User: An isoleucine on a strand of this NLP/P60 family secreted protein from Actinomycetes meets a nanobody's framework, CDR2 and CDR3 at once. How does the nanobody sit around it?

Target: MGGDGPGSYDCSGLTQAAWRSAGVSLPRTTYTQINAGTRVPRSGLAPGDLVFFYSGVSHVGLYIGGGKMIHAPRPGAPVRVAPIDEMPFAGATRPA

Starting nanobody: QVQLVESGGGLVQAGGSLRLSCAASGSTSSIEITGWYRQAPGKQRDFLAVILRSGSTYYADSVKGRFTISRDNAKNTAYLQMNSLKVEDTAVYYCAAFAALSPFSVYWGQGTQVTVSS

Folding the sequences together gives this model.
């Protein structure tokens, strides 16, 4: 299901809801930019990049540097800082 | 656009303290996350601490217990209180703002030098 449309947006929408519940808010246009952003290799990550996890791209975090991200572990859970190595890396984008 | 200006750096003896400031201007209401980073010569820029809009804070293990990030929203200023400084804390310190603009953007200050002498 790689590159599937609606599935990717569902994961992104879930992350926005989780971030809002924990006090982090993203503009709605950021979710569109996830799919249009420039792909970034793991070795080229910079703070502000979006990192994606699992083969279905079912999870997203905001890279803050030092091998760490901010993410909500599940819908409704508080946002927390976690190592990006906690989950299987599936890709990253730099929003346009 | 968001502009960031760090201040408060300088020379300090080991065991001493410094307080860094990061004054933000421009679209400051868009800032969701403010962070502090540092870069020693020849090394990568290291994550130190972040403070979220909610007030939640997170620290790198190397500085936990010694450094405190805080924010004064009325002044649009974030702070890094650095206590029990060590020679290895010598670096250029940068603040960063993760702003919910279109596009979502990261803004950096110019950096302020901190030098810890034995």
């Amino acid at each position: 299901m790689g590159g599937d449309g609606p599935g990717s947006y569902d994961c992104s929408g879930l992350t926005q809801a989780a971030w809002r519940s924990a006090g982090v808010s993203l503009p709605r246009t950021t979710y569109t930019q996830i799919n249009a952003g420039t792909r970034v290799p793991r070795s080229g990550l910079a703070p502000g990049d979006l990192v994606f996890f699992y083969s279905g791209v079912s999870h997203v975090g905001l890279y803050i540097g030092g091998g760490k991200m901010i993410h909500a572990p599940r819908p409704g859970a508080p946002v927390r800082v976690a190592p990006i190595d906690e989950m299987p890396f599936a890709g990253a984008t730099r929003p346009a | 656009q968001v502009q960031l200006v760090e201040s408060g750096g300088g020379l300090v003896q080991a065991g001493g303290s410094l307080r860094l400031s990061c004054a933000a201007s421009g679209s400051t209401s868009s800032i969701e996350i403010t962070g502090w980073y540092r870069q020693a010569p020849g090394k990568q820029r290291d994550f130190l601490a972040v403070i979220l809009r909610s007030g939640s804070t997170y620290y790198a293990d190397s500085v936990k217990g010694r450094f405190t990030i805080s924010r004064d929203n009325a002044k649009n200023t974030a702070y890094l209180q650095m206590n029990s400084l060590k020679v290895e804390d010598t670096a250029v310190y940068y603040c960063a703002a993760f702003a919910a603009l279109s596009p979502f953007s990261v803004y950096w200050g110019q950096g302020t030098q901190v030098t810890v002498s034995s």

Expert: That is target Ile64, numbering each chain sequentially rather than by an antibody scheme. Binder Tyr37, Phe47, Val50 and Phe98 surround it, and Tyr37 hydrogen-bonds to its backbone. All structures and outcomes here are computed estimates, not measurements. Each variant is compared with the template, the best design so far.

User: What does F104Y do in CDR3?

Expert: Binder Phe104 rests against target Leu26 and Leu62. The predicted effect is neutral, so the template stays. Tyrosine meets target Thr30 instead, perhaps an even trade.

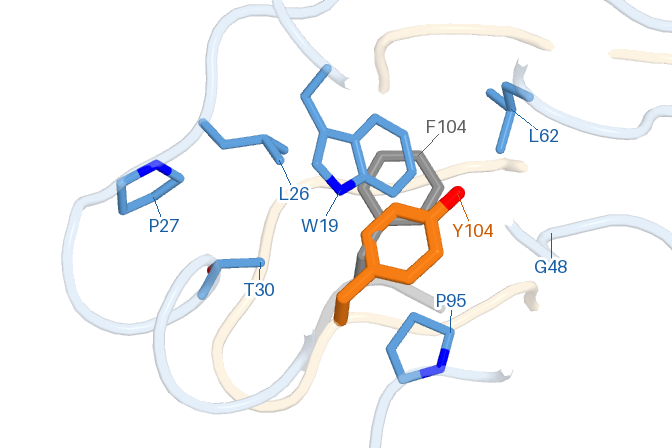
F104Y, with the old side chain gray, the new one orange, and target residues including Leu26, Thr30 and Leu62 blue. Each close-up shows one of several predicted models, with close polar atoms joined by dashes; the description keeps to bonds found in a majority of the models.

User: And S105K, next door?

Expert: Binder Ser105 has no consistent target contact. The predicted effect is positive, and S105K enters the template. Lysine finds no steady partner either. Binder Phe98 gains target Leu62, but the contacts don't explain how lysine helps.

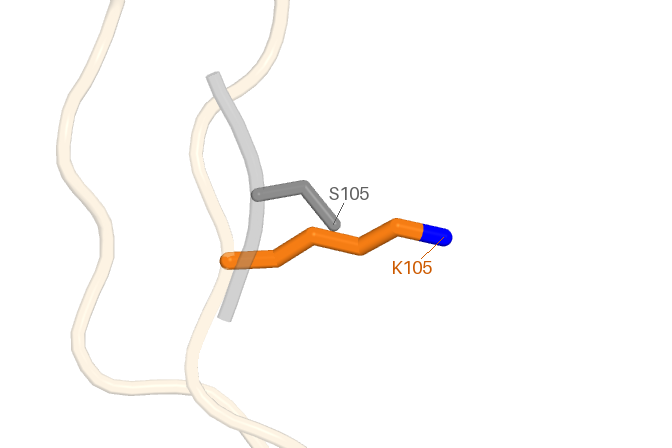
S105K, with no target residue near enough to draw.

User: What about L52N+Y58R+F104Y?

Expert: In CDR2, Leu52 touches target Ile70 and Tyr58 touches target Val81. Binder Phe104 meets the two leucines, its backbone hydrogen-bonding to target Thr30. The predicted effect is negative. The nanobody docks differently: Asn52 bonds to target Ile64's backbone, Arg58 approaches target Arg94, and Tyr104 moves to target Leu14, Ala18 and Val79. Lost hydrophobic packing and charge repulsion may both contribute.

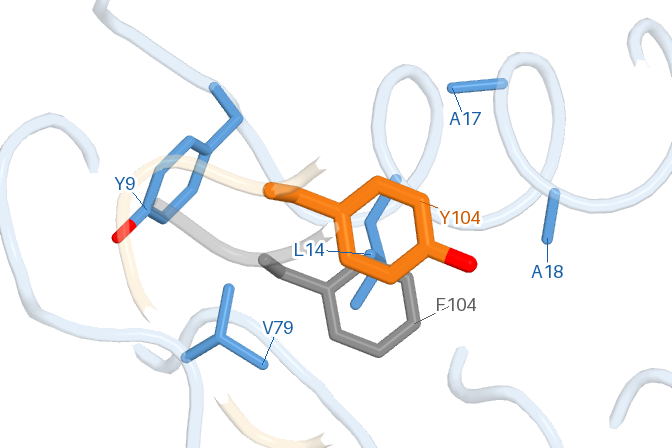
F104Y near target Leu14, Ala18 and Val79, with the old binder laid onto the new pose.

User: How does V50S+F98M+S102G fare?

Expert: Binder Val50 touches target Ile64, Phe98 covers target Pro47, Gly48, Leu62 and Ile64, and Ser102 hydrogen-bonds to target Thr29. Here the predicted effect is strongly negative. No reliable pose emerges, possibly because the packing around Ile64 is thinned, though no edit is isolated.

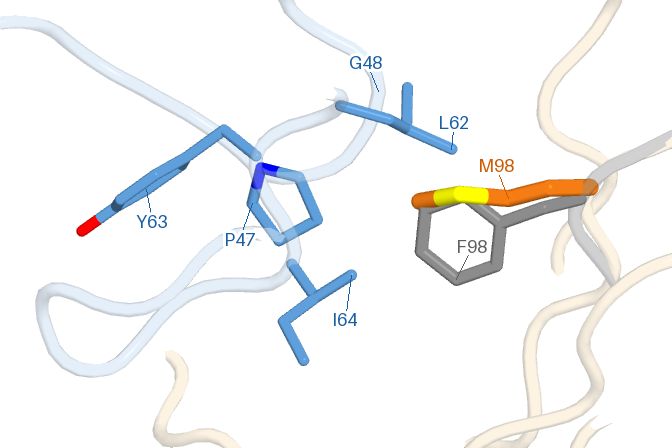
F98M laid onto the earlier pose, near target Pro47, Leu62 and Ile64.

User: And S102Y alone?

Expert: This replaces the serine bonded to target Thr29, with a neutral predicted effect. The pose shifts, tyrosine lies against target Pro27 and Thr30, and binder Phe104 gains target Leu50. New packing may offset the lost bond.

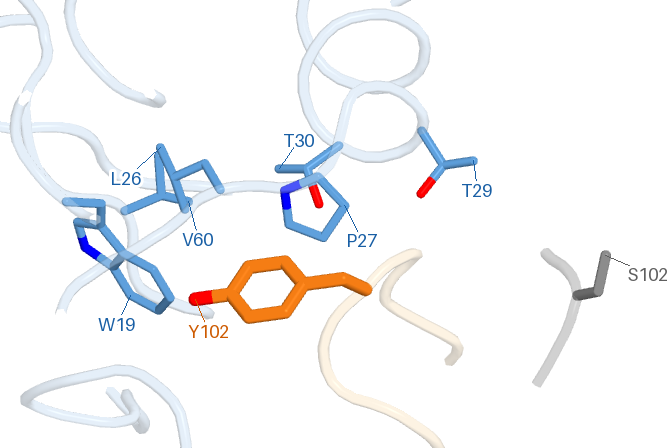
S102Y near target Pro27, Thr29 and Thr30, with the old binder laid onto the new pose.

User: What happens with L101D+F104V?

Expert: Binder Leu101 grazes target Pro27 and Thr30, while Phe104 sits on target Leu26 and Leu62. The prediction is essentially unchanged. Aspartate has no steady partner, valine touches Thr30, and the bond to target Thr29 disappears. Binder Tyr58 gains target Arg80, which may compensate.

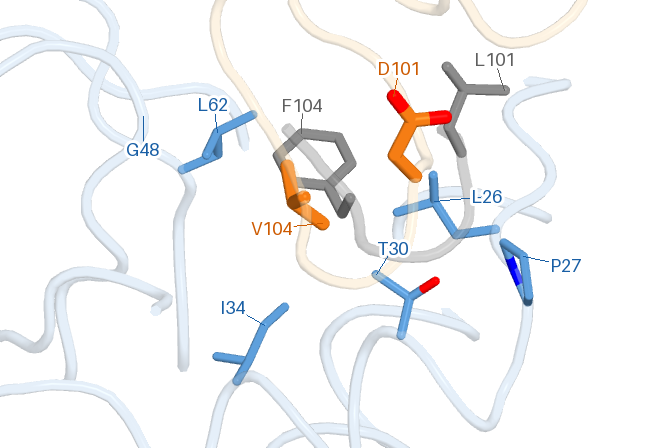
L101D+F104V near target Leu26, Pro27, Thr30 and Leu62.

User: What about E32R+I33F in CDR1?

Expert: Binder Glu32 touches target Val24, and Ile33 touches target Ile70. The pair has a positive predicted effect and joins the template. Arginine hydrogen-bonds to target Gly23's backbone, and phenylalanine spans target Val24, Leu62 and Ile70. Binder Phe104 also gains Val24, while Ser102 loses its bond. The ring plausibly covers more hydrophobic surface, but either edit could be responsible.

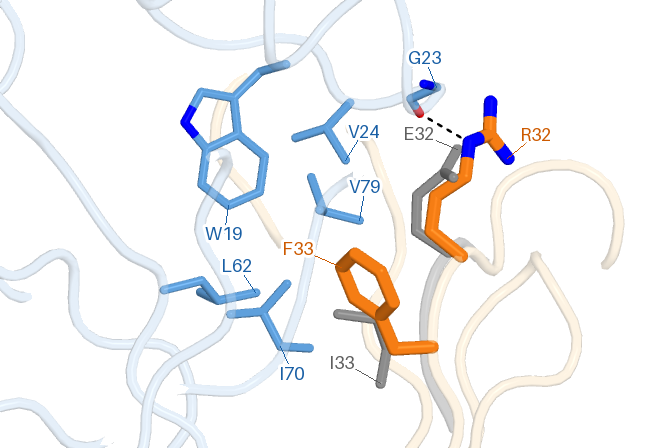
E32R+I33F near target Gly23, Val24, Leu62 and Ile70.

User: And L52T?

Expert: Binder Leu52 now lies against target Ile70 and Val79. The predicted effect is negative. Threonine keeps no steady contact, probably being too short and polar for this hydrophobic pair.

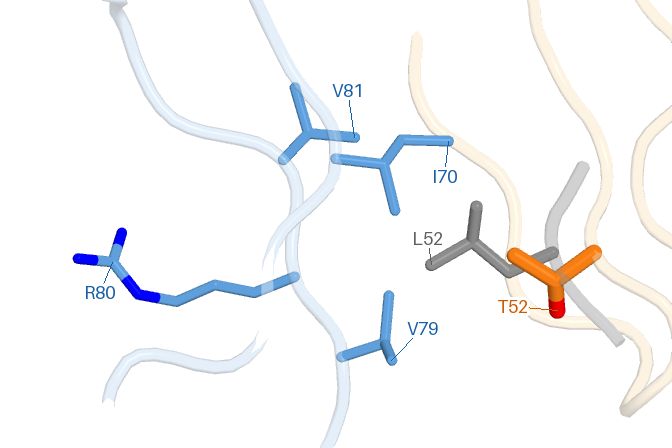
L52T near target Ile70 and Val79.

User: What does Y58W do?

Expert: Binder Tyr58 rests on target Val81. Replacing it has a negative predicted effect. Tryptophan keeps Val81 and adds target Arg80, so the contacts don't explain the decline.

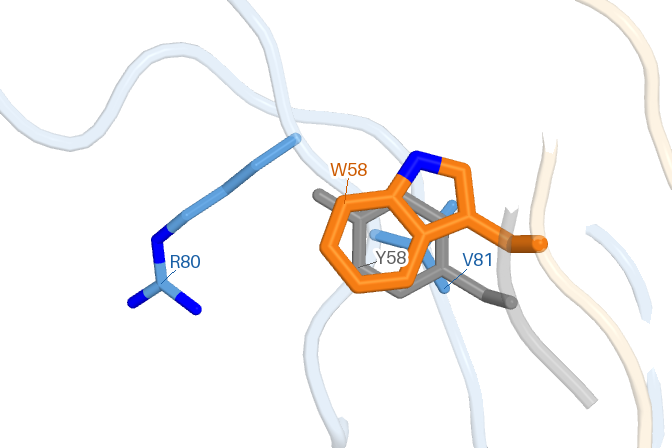
Y58W beside target Arg80 and Val81.

User: How about S102Y+P103F?

Expert: Binder Ser102 currently lacks a steady partner, and Pro103 touches target Pro95. The predicted effect is neutral. Tyr102's backbone bonds to target Thr29 and Phe103 meets target Gln33, while binder Phe104 loses target Val24. Gains and losses may cancel.

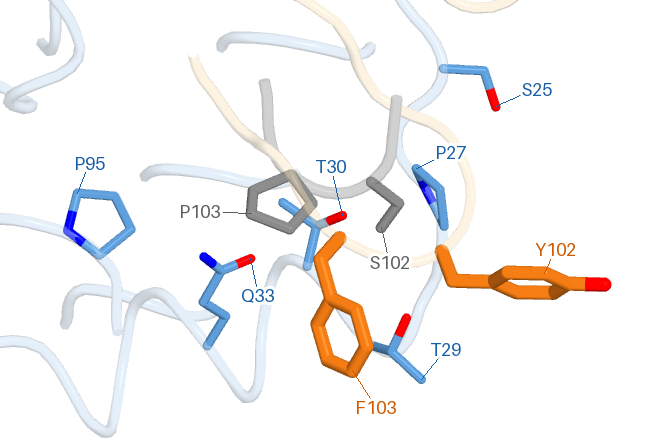
S102Y+P103F near target Thr29, Gln33 and Pro95.

User: And F33I+V50I+A100L?

Expert: Binder Phe33 spans target Val24, Leu62 and Ile70, Val50 meets target Ile64, and CDR3's Ala100 skims target Gly23 through Ser25. A strongly negative predicted effect follows, with no dependable docking. Removing the ring or crowding the two small positions could be responsible.

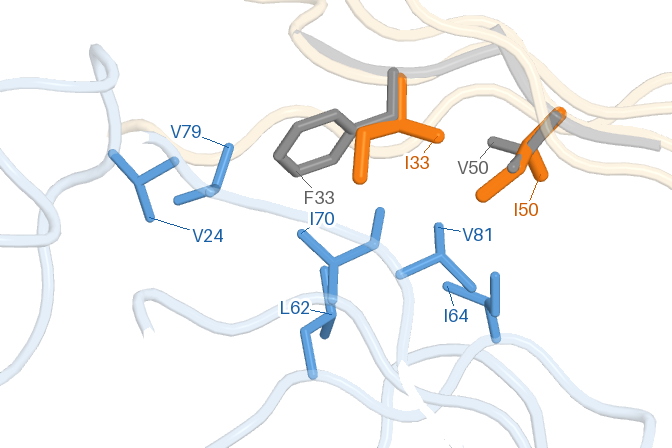
F33I+V50I laid onto the earlier pose, near target Leu62, Ile64 and Ile70.

User: What about A100Q+F104S+V106Q?

Expert: In CDR3, Ala100 skims that same stretch, Phe104 covers target Val24, Leu26 and Leu62, and Val106 brushes target Pro47 and Gly48. The predicted effect is strongly negative. The nanobody cannot be placed confidently, perhaps because these polar replacements together strip too much hydrophobic surface from the loop.

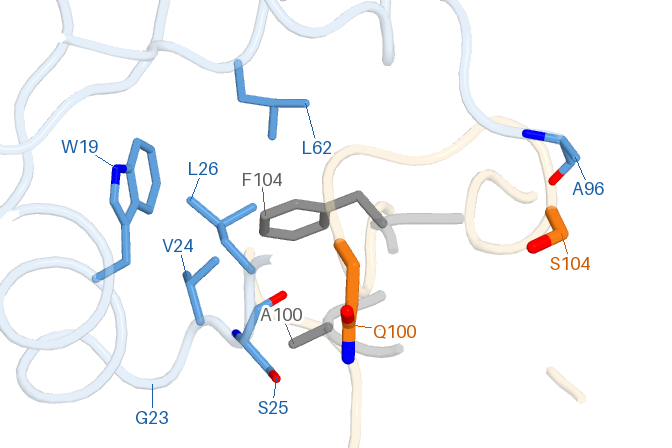
A100Q+F104S laid onto the earlier pose, near target Val24, Leu26 and Leu62.

User: And V50W+Y58F+A100Y?

Expert: Binder Val50 touches target Ile64, Tyr58 touches target Val81, and Ala100 lies lightly by target Val24. This variant's predicted effect is strongly negative, and its pose is uncertain. Bulky rings may not fit at 50 or 100, though Tyr58's lost hydroxyl could also matter.

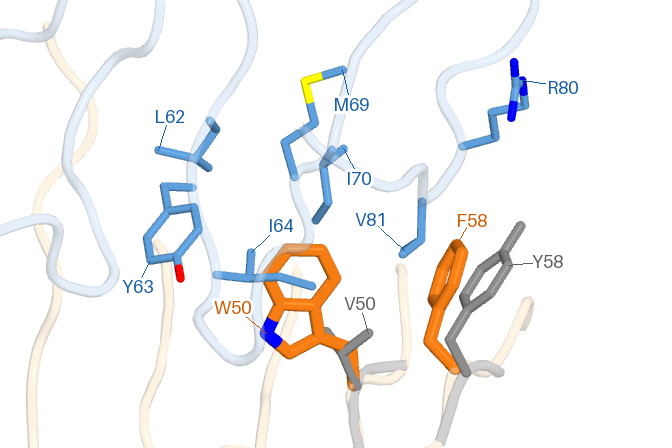
V50W+Y58F laid onto the earlier pose, near target Ile64 and Val81.

User: What does F104Y do on this template?

Expert: Binder Phe104 starts against target Val24, Leu26 and Leu62. The predicted effect is again neutral. Tyrosine meets target Thr30, its backbone bonds to target Gln33, and binder Ser102 regains target Thr29. Polar contacts seem to balance the lost packing.

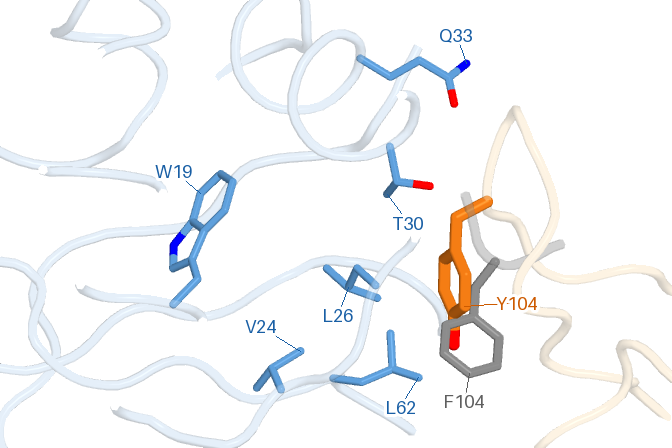
F104Y near target Val24, Thr30, Gln33 and Leu62.

User: And F33Y+L52H+F104Y?

Expert: Both binder phenylalanines touch target Val24 and Leu62, while Leu52 meets target Ile70 and Val79. The predicted effect is positive, making this the template. In a shifted pose, Tyr33 lies along target Ile70, Val79, Arg80 and Val81, hydrogen-bonding to Val81's backbone. Tyr104 covers target Leu50, Val60 and Leu62, with a backbone bond to target Gln33. His52 only grazes Val79. Binder Arg32, Tyr58 and Phe98 gain target Val79, Lys68 and Ile70, respectively. Tyr33 may take over Leu52's packing role, but the credit belongs to the combination.

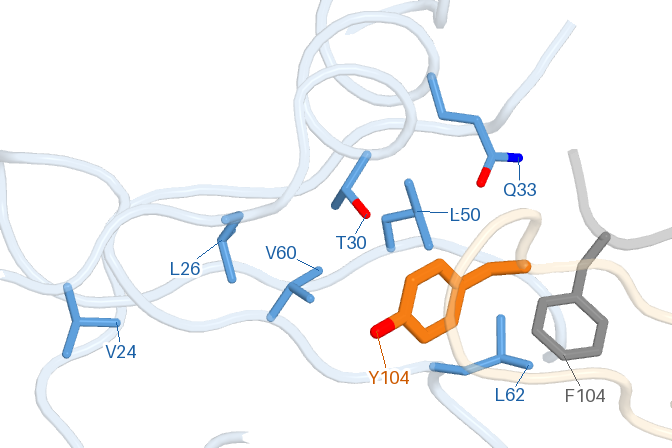
F104Y near target Gln33, Leu50, Val60 and Leu62.

User: How does S102V+P103Y+V106K fare?

Expert: Binder Ser102 bonds to target Thr29, Pro103 brushes target Gln33, and Val106 rests on target Gly48. The predicted effect is strongly negative. No convincing complex forms in the model. A lost hydrogen bond, a loop loosened without proline, or a charge against nonpolar surface might each contribute.

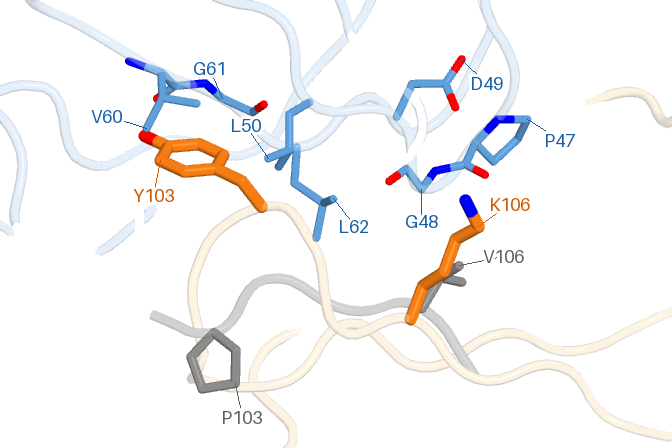
P103Y+V106K laid onto the earlier pose, near target Pro47, Gly48 and Leu50.

User: What about Y58K+Y104W?

Expert: Binder Tyr58 touches target Lys68 and Val81, and Tyr104 covers target Leu50, Val60 and Leu62. Together the edits have a negative predicted effect. Lysine keeps only Val81, and tryptophan settles on target Leu62, Ile70 and Val79 without the Gln33 bond. Binder Phe47 gains target Gly66 and Lys68, but Arg32 and Tyr33 lose target Val79. The larger ring may displace CDR1, though the lysine could also hurt.

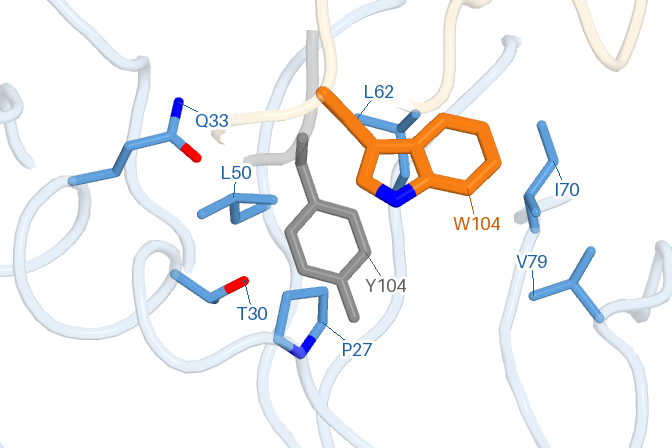
Y104W near target Leu62, Ile70 and Val79.

User: Which design comes out best overall?

Expert: The one carrying E32R+I33Y+L52H+F104Y+S105K. Its predicted effect relative to the start is strongly positive, and its interface is confidently modelled.

Final nanobody: QVQLVESGGGLVQAGGSLRLSCAASGSTSSIRYTGWYRQAPGKQRDFLAVIHRSGSTYYADSVKGRFTISRDNAKNTAYLQMNSLKVEDTAVYYCAAFAALSPYKVYWGQGTQVTVSS

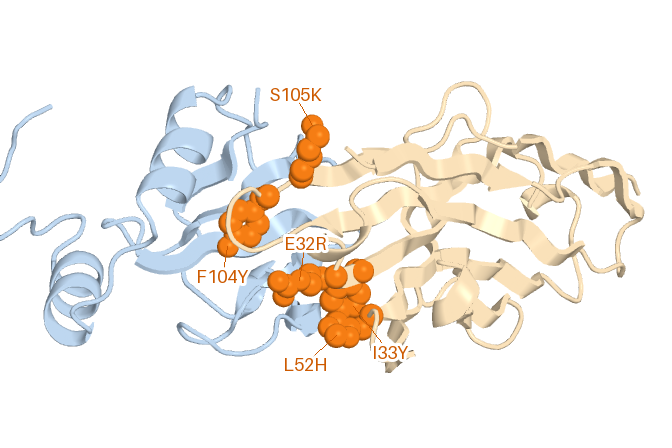
The final complex, with the target pale blue, the binder pale orange, and side chains differing from the start as orange spheres.

User: What does this target want from a binder?

Expert: The predictions favor hydrophobic and aromatic cover around target Pro47 and Ile64, supplied by binder Tyr37, Phe47, Val50, Phe98 and Trp108, although the framework residues are never varied. They favor tyrosines at binder 33 and 104, alongside His52, combining packing on the target's strands with hydrogen bonds. Arg32 and Tyr58 extend that surface, and Lys105 helps without a steady contact.

They disfavor replacing binder Tyr58, or shortening Leu52 with nothing else covering target Ile70 and Val79. Every variant altering binder Val50, Phe98, Ala100 or Val106 fares far worse, so these are best left alone, though all were changed only in combination.